Student: The target is phosphoribosyl-AMP cyclohydrolase.

Target sequence: MSEITSELIEAAQQAWGNGIVRIAAAHTAGENYEQVAHDHVTTLYAYGLTPVLFKPTLAAEVQFRSTFDEALSYFVATNNACPEDKGFAIKGWTAVRFENVDILTEGTVGMAMGNYFFTTPEGDEVKVEYSFGYLLDDEGNVRINLHHSSMPYAP

Starting nanobody: QLQLVESGGGLVQAGGSLRLSCTASGSAGVMGWFRQGPGKEREFVALIYIKTGYTYYVDSVKGRFTISRDNAKNTLYLQMNSLKSEDTAVYYCAAKTTLKSLRFDYWGKGTRVTVSS

Here is the predicted structure of the unmutated complex.
Amino acid sequence: MSEITSELIEAAQQAWGNGIVRIAAAHTAGENYEQVAHDHVTTLYAYGLTPVLFKPTLAAEVQFRSTFDEALSYFVATNNACPEDKGFAIKGWTAVRFENVDILTEGTVGMAMGNYFFTTPEGDEVKVEYSFGYLLDDEGNVRINLHHSSMPYAP
Amino acid sequence: QLQLVESGGGLVQAGGSLRLSCTASGSAGVMGWFRQGPGKEREFVALIYIKTGYTYYVDSVKGRFTISRDNAKNTLYLQMNSLKSEDTAVYYCAAKTTLKSLRFDYWGKGTRVTVSS
Repeated sequence: MSEITSELIEAAQQAWGNGIVRIAAAHTAGENYEQVAHDHVTTLYAYGLTPVLFKPTLAAEVQFRSTFDEALSYFVATNNACPEDKGFAIKGWTAVRFENVDILTEGTVGMAMGNYFFTTPEGDEVKVEYSFGYLLDDEGNVRINLHHSSMPYAP
Repeated sequence: QLQLVESGGGLVQAGGSLRLSCTASGSAGVMGWFRQGPGKEREFVALIYIKTGYTYYVDSVKGRFTISRDNAKNTLYLQMNSLKSEDTAVYYCAAKTTLKSLRFDYWGKGTRVTVSS
């Protein structure tokens, strides 16, 4: 039985960030960005394996994305699952970098909290807060089972 | 007004190589190459994000084509190796410069690549 490590979690974070950029690039290119996003969620999230607790920053009406289709709608807004969505991943992000406050692991589960920074096409960074929960699936791959994302408090 | 001028097209045998160039008159956030084969719709080939260097390719050219940029010369390149007859097309340089544009909004006139078998 493998154990989850901080190195595995950091690799999953890198894969998640690269996936956002790939979706954005596919959209800019006029390619099938919905398929890229579908593969991103399938690979990195635990939908279909265990409940996933997902509250993304921009979700106001359907705040908690309990199904695969609701999560996909948040990223690319190509289905009718959540009409409020405009597609977070199709905003032209060119990079995502992570700064963990800490990563905690116990057996096959882990969690991380920190900031990630989304780079616009112009080179500016948008600072966002995350909390991630992770688990190892039966094949030893790291899957997200909790994702809460928010903007820093602005008085 | 951004101007894009392509060069480097020509006739090449299958398995051969060509390097396309695109000189830009100004700055862009994203630059790329598209192509239009005979009787076909214009299709995406490759792009590069200018500030980060991130590249993205259509699957059919991965491992064969390389997009790059010379910042000093304000020139975009497409190195095309292991060319196939299906690569025959007019190749267009394109750029995305506006913060609010969702698509490429500046285009060159194209350069023809013919791959003979």

Tutor: All the structures and binding outcomes here are computational predictions, not measurements.

Student: What does Tyr54→Asn + Leu102→Ile do to the nanobody?

Tutor: It ranks lower than the start. The binder's Tyr54 rests against Val21 and Ala25 on a target helix, while Leu102 only grazes the target's His27. The variant cannot be placed reliably, and neither edit can be blamed alone.

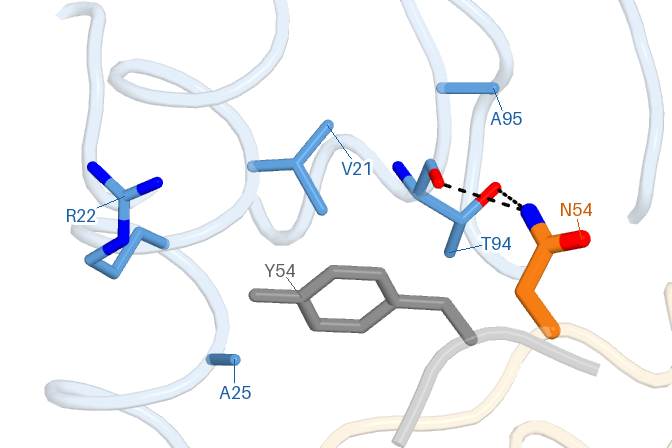
Tyr54→Asn, with the old side chain gray, the new one orange, and target residues including Val21, Ala25 and Thr94 blue. These views use one predicted model apiece and draw its polar contacts as dashes; a bond that most other predictions lack is treated as absent in the text.

Student: How about Leu47→Val?

Tutor: That also ranks lower. Leu47 sits against the target's Thr28 and Ala29, at the end of that helix. The valine variant has no dependable pose, but a shorter side chain may fail to reach them.

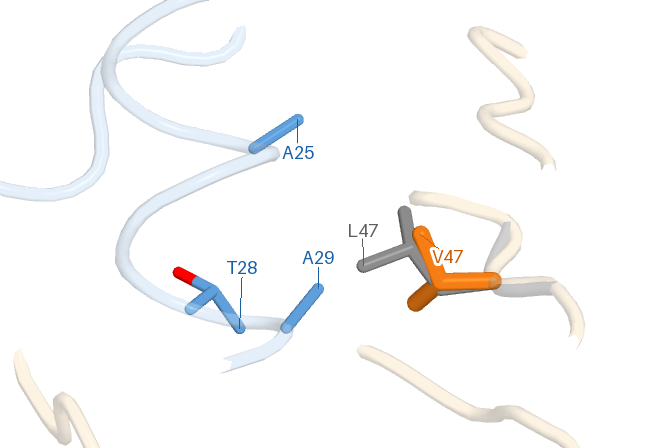
Leu47→Val, laid onto the earlier pose beside target Ala25, Thr28 and Ala29.

Student: And Leu47→Trp?

Tutor: Lower again, so the start remains the working design. Tryptophan's contacts are uncertain. Since both a smaller and a larger residue lose ground, leucine probably suits the space beside target Thr28 and Ala29.

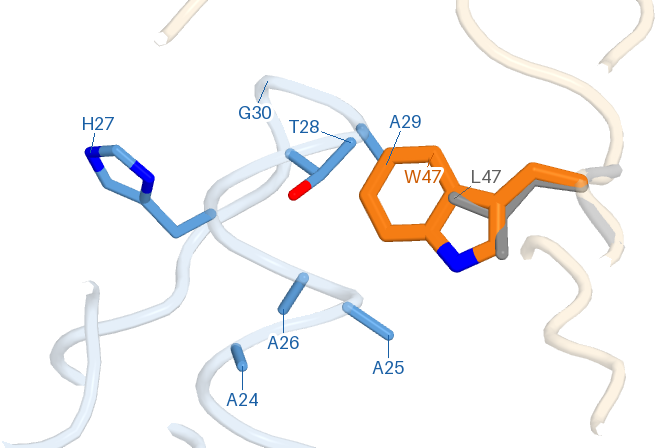
Leu47→Trp, superimposed on the earlier pose along target Ala24 through Gly30.

Student: What comes of Tyr54→Thr + Leu99→Phe?

Tutor: The pair ranks higher and becomes the working design. Position 54 trades the target's Val21 and Ala25 for Thr94, on a strand, touching it and hydrogen bonding to its backbone. Phe99 keeps leucine's contact with target Glu122 and adds Pro121 in the same loop; aromatic rings often pack well against proline. Meanwhile, the binder's Tyr49 gains contact with target Thr28 as its Phe104 loses it. This step cannot divide the credit between the edits.

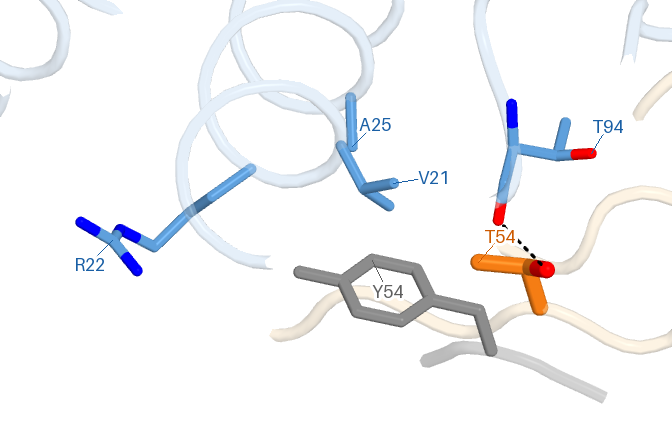
Tyr54→Thr among target Val21, Arg22, Ala25 and Thr94.

Student: From there, what about Leu102→Phe?

Tutor: It ranks far lower. Leu102 now leans on the target's His27, and with phenylalanine the complex has no convincing arrangement. The rigid ring may be too bulky there.

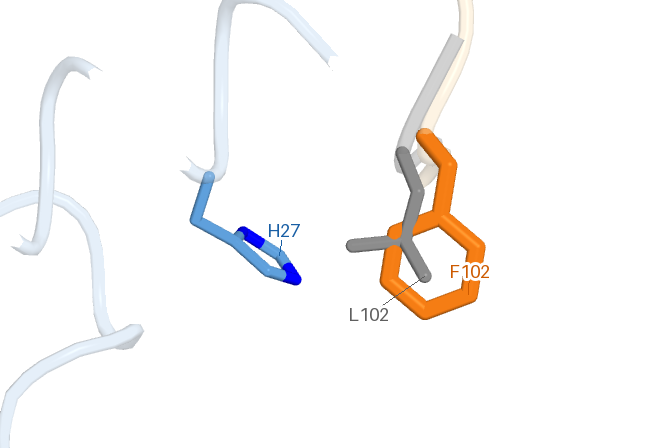
Leu102→Phe beside target His27.

Student: And Leu102→Pro?

Tutor: This one ranks higher and is carried forward. Proline gives up the His27 contact and makes no consistent one of its own, so contacts don't explain the gain. It might help by restricting the shape of the binder's loop.

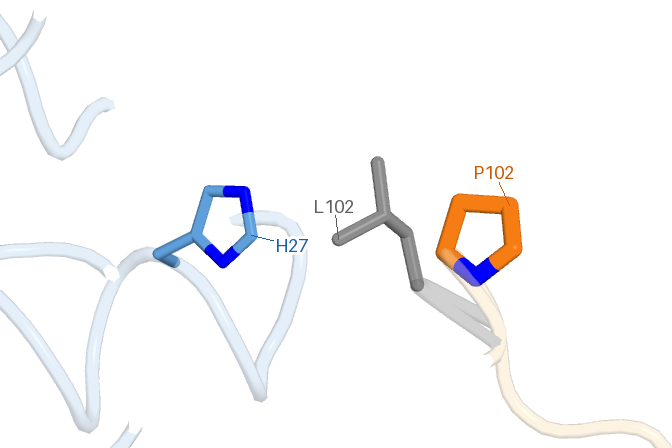
Leu102→Pro, shown with target His27.

Student: How does Thr52→Arg + Thr54→Asp fare?

Tutor: Far lower than the working design. Both threonines touch target Thr94, with Thr54 supplying the backbone hydrogen bond, and the variant's placement is unresolved. Charged groups are costly to shield from water, which could count against either edit.

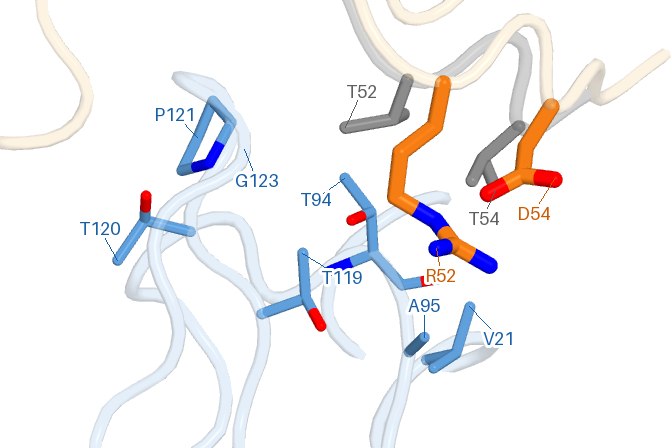
Thr52→Arg + Thr54→Asp, with target residues including Val21, Thr94 and Thr120.

Student: What about Val30→Leu + Thr54→Glu?

Tutor: That ranks far lower too. The binder's Val30 contacts target Thr28 and its Thr54 holds Thr94, but no trustworthy pose emerges for their replacements. Another acid at 54 raises suspicion, although the larger residue at 30 could be responsible.

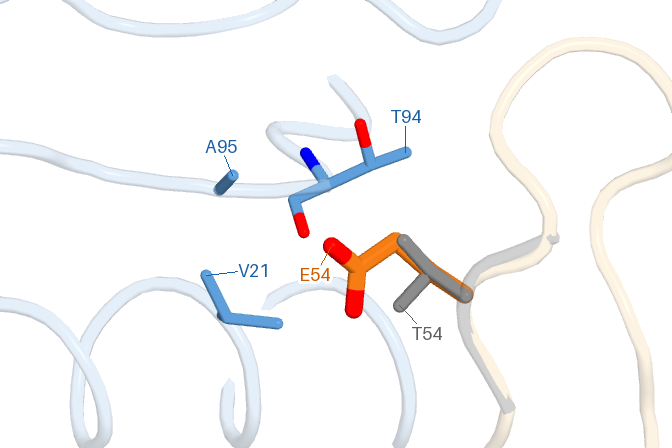
Thr54→Glu, laid onto the earlier pose near target Val21, Thr94 and Ala95.

Student: What if tyrosine returns, with Thr54→Tyr?

Tutor: The ranking is about level, so Thr54 stays. Tyrosine loses the backbone hydrogen bond but spans target Val21, Ala25 and Thr94, while the binder's Tyr56 loses contact with target Arg22. Broader packing may offset those losses. The tie hints that Phe99 mattered more in the earlier pair, though position 102 has changed since.

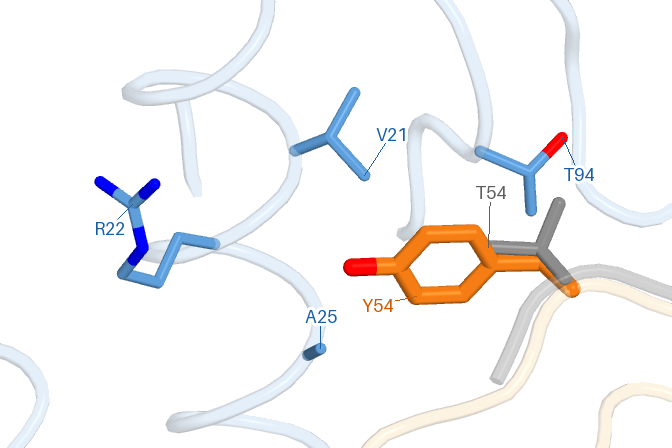
Thr54→Tyr with target Val21, Arg22, Ala25 and Thr94.

Student: What does Tyr56→His do?

Tutor: It leaves the rank essentially unchanged and isn't adopted. Tyr56 lies along the target helix, over Arg22, Ala25, Ala26 and Ala29. Histidine keeps Ala25 and hydrogen bonds to target Glu31, while Thr54 loses its backbone bond. The new polar contact may compensate for what is given up.

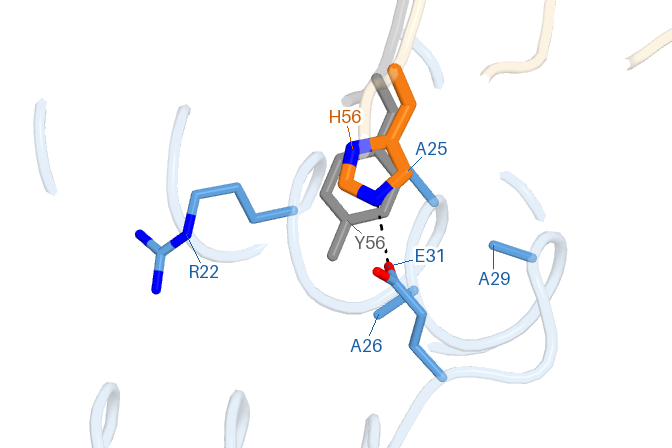
Tyr56→His alongside target Arg22, Ala25, Ala26, Ala29 and Glu31.

Student: And Phe99→Asn?

Tutor: The design drops far lower. In the working design, Phe99 reaches across the target's Thr28, Lys91, Gly92 and Pro121. The asparagine variant cannot be positioned with confidence; a small polar amide is probably a poor substitute for that broad nonpolar face.

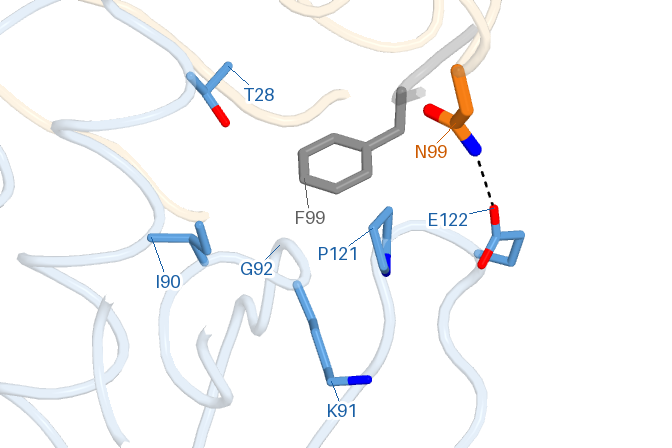
Phe99→Asn amid target residues including Thr28, Lys91, Gly92 and Pro121.

Student: Where does Tyr49→Ser + Lys51→His land?

Tutor: Far below the working design. The binder's Tyr49 hydrogen bonds to target Thr28 and presses against both it and Thr94, while Lys51 meets target Glu122. The new contacts are unknown. Serine seems too short to bridge those threonines, but the histidine may also contribute.

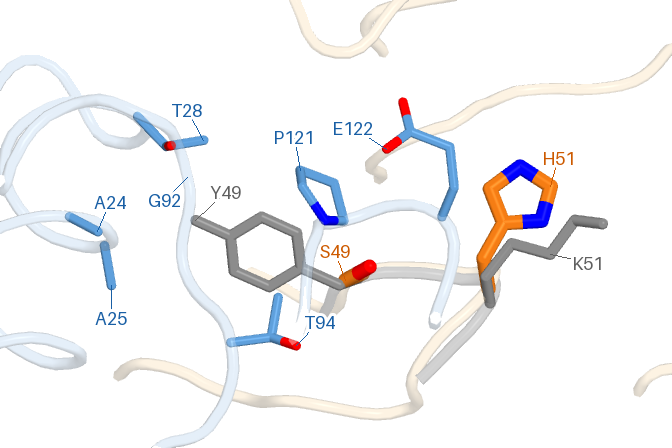
Tyr49→Ser + Lys51→His, overlaid on the earlier pose with target residues including Thr28, Thr94 and Glu122.

Student: How about Thr54→Leu?

Tutor: It ranks about the same, and threonine is retained. Leucine touches target Val21 and Thr94 without the hydrogen bond, and Tyr56 again parts from target Arg22. As with tyrosine, nonpolar contact appears able to stand in for the bond.

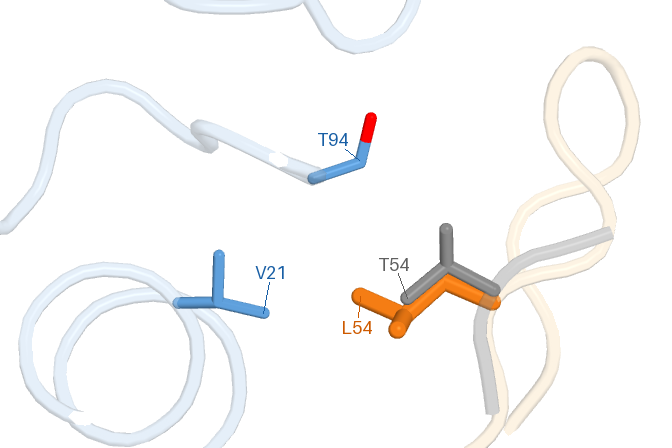
Thr54→Leu next to target Val21 and Thr94.

Student: What happens with Tyr49→Phe + Thr54→Ser?

Tutor: Roughly a tie, so the working design stands. Phe49 cannot hydrogen bond to target Thr28, but still touches it and Thr94, and adds Pro121. Ser54 stays against Thr94 without the backbone bond, and Tyr56 loses target Arg22. This suggests the ring at 49 matters more than its hydroxyl.

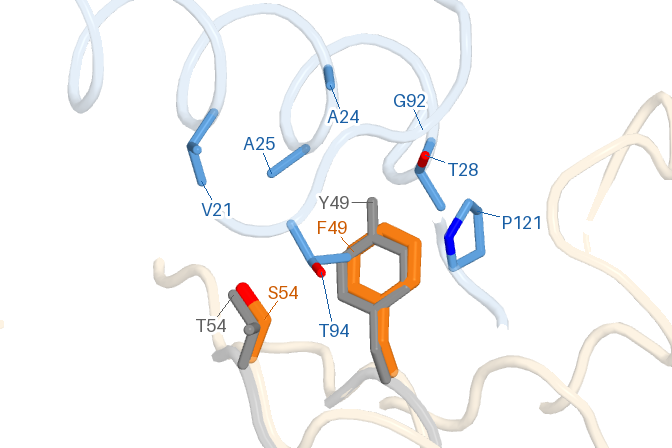
Tyr49→Phe + Thr54→Ser, with target residues including Thr28, Thr94 and Pro121.

Student: And Phe99→Ile?

Tutor: That ranks lower, so Phe99 stays. Isoleucine keeps target Pro121 but lets go of Thr28, Lys91 and Gly92, although the binder's Tyr49 picks up target Ala25. The setback is smaller than with asparagine, suggesting that nonpolar character helps and the ring's reach adds more.

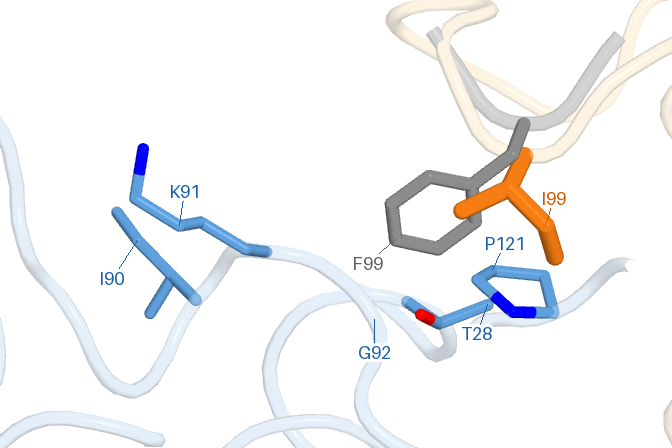
Phe99→Ile with target Thr28, Ile90, Lys91, Gly92 and Pro121.

Student: What does Thr52→Val give?

Tutor: A higher rank, and the edit is kept. Both residues sit against target Thr94, so the contacts alone don't explain it. Valine has nearly threonine's shape with a methyl replacing the hydroxyl, which may make it easier to bury.

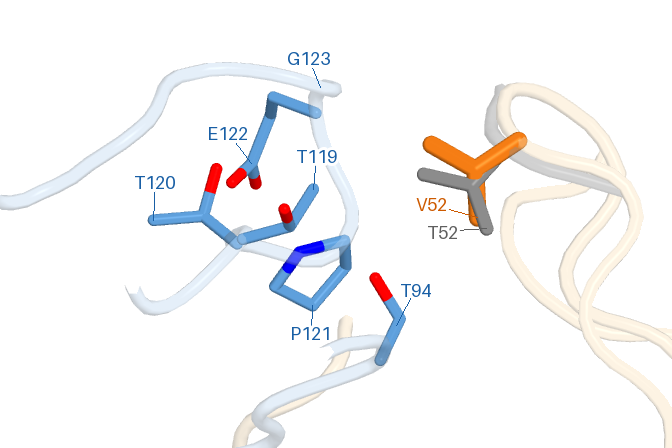
Thr52→Val near target Thr94 and Thr119 through Gly123.

Student: Which design is best overall?

Tutor: The one carrying Thr52→Val + Tyr54→Thr + Leu99→Phe + Leu102→Pro. It ranks far higher than the start, and its interface is predicted with confidence.

Its sequence: QLQLVESGGGLVQAGGSLRLSCTASGSAGVMGWFRQGPGKEREFVALIYIKVGTTYYVDSVKGRFTISRDNAKNTLYLQMNSLKSEDTAVYYCAAKTTFKSPRFDYWGKGTRVTVSS

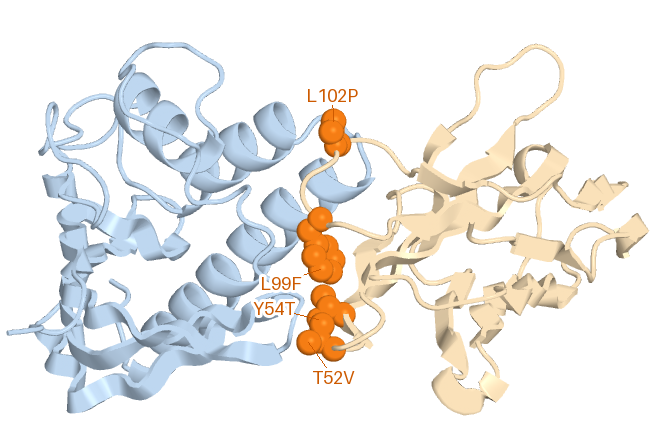
The whole final complex, with the target pale blue, the binder pale orange, and side chains that differ from the start as orange spheres.

Student: So what does this target want from a binder?

Tutor: The predictions favor a largely nonpolar surface covering the target's helix from Ala25 to Ala29, together with Thr94 and the Pro121 loop. On the binder, Val30, Phe44, Leu47 and Tyr56 cover the helix, with leucine preferred over valine or tryptophan at 47 and histidine tolerated at 56. An aromatic ring at 49 bridges target Thr28 and Thr94. Lys51 and Phe99 meet the loop, and valine is preferred over threonine at 52. Position 54 accepts threonine, tyrosine, leucine or, alongside Phe49, serine. Proline is favored at 102 even without a steady contact.

They disfavor phenylalanine at 102 and smaller or polar residues at 99. Acids or asparagine at 54, arginine at 52, leucine at 30, serine at 49, histidine at 51 and isoleucine at 102 also look risky, though that evidence comes only from paired edits.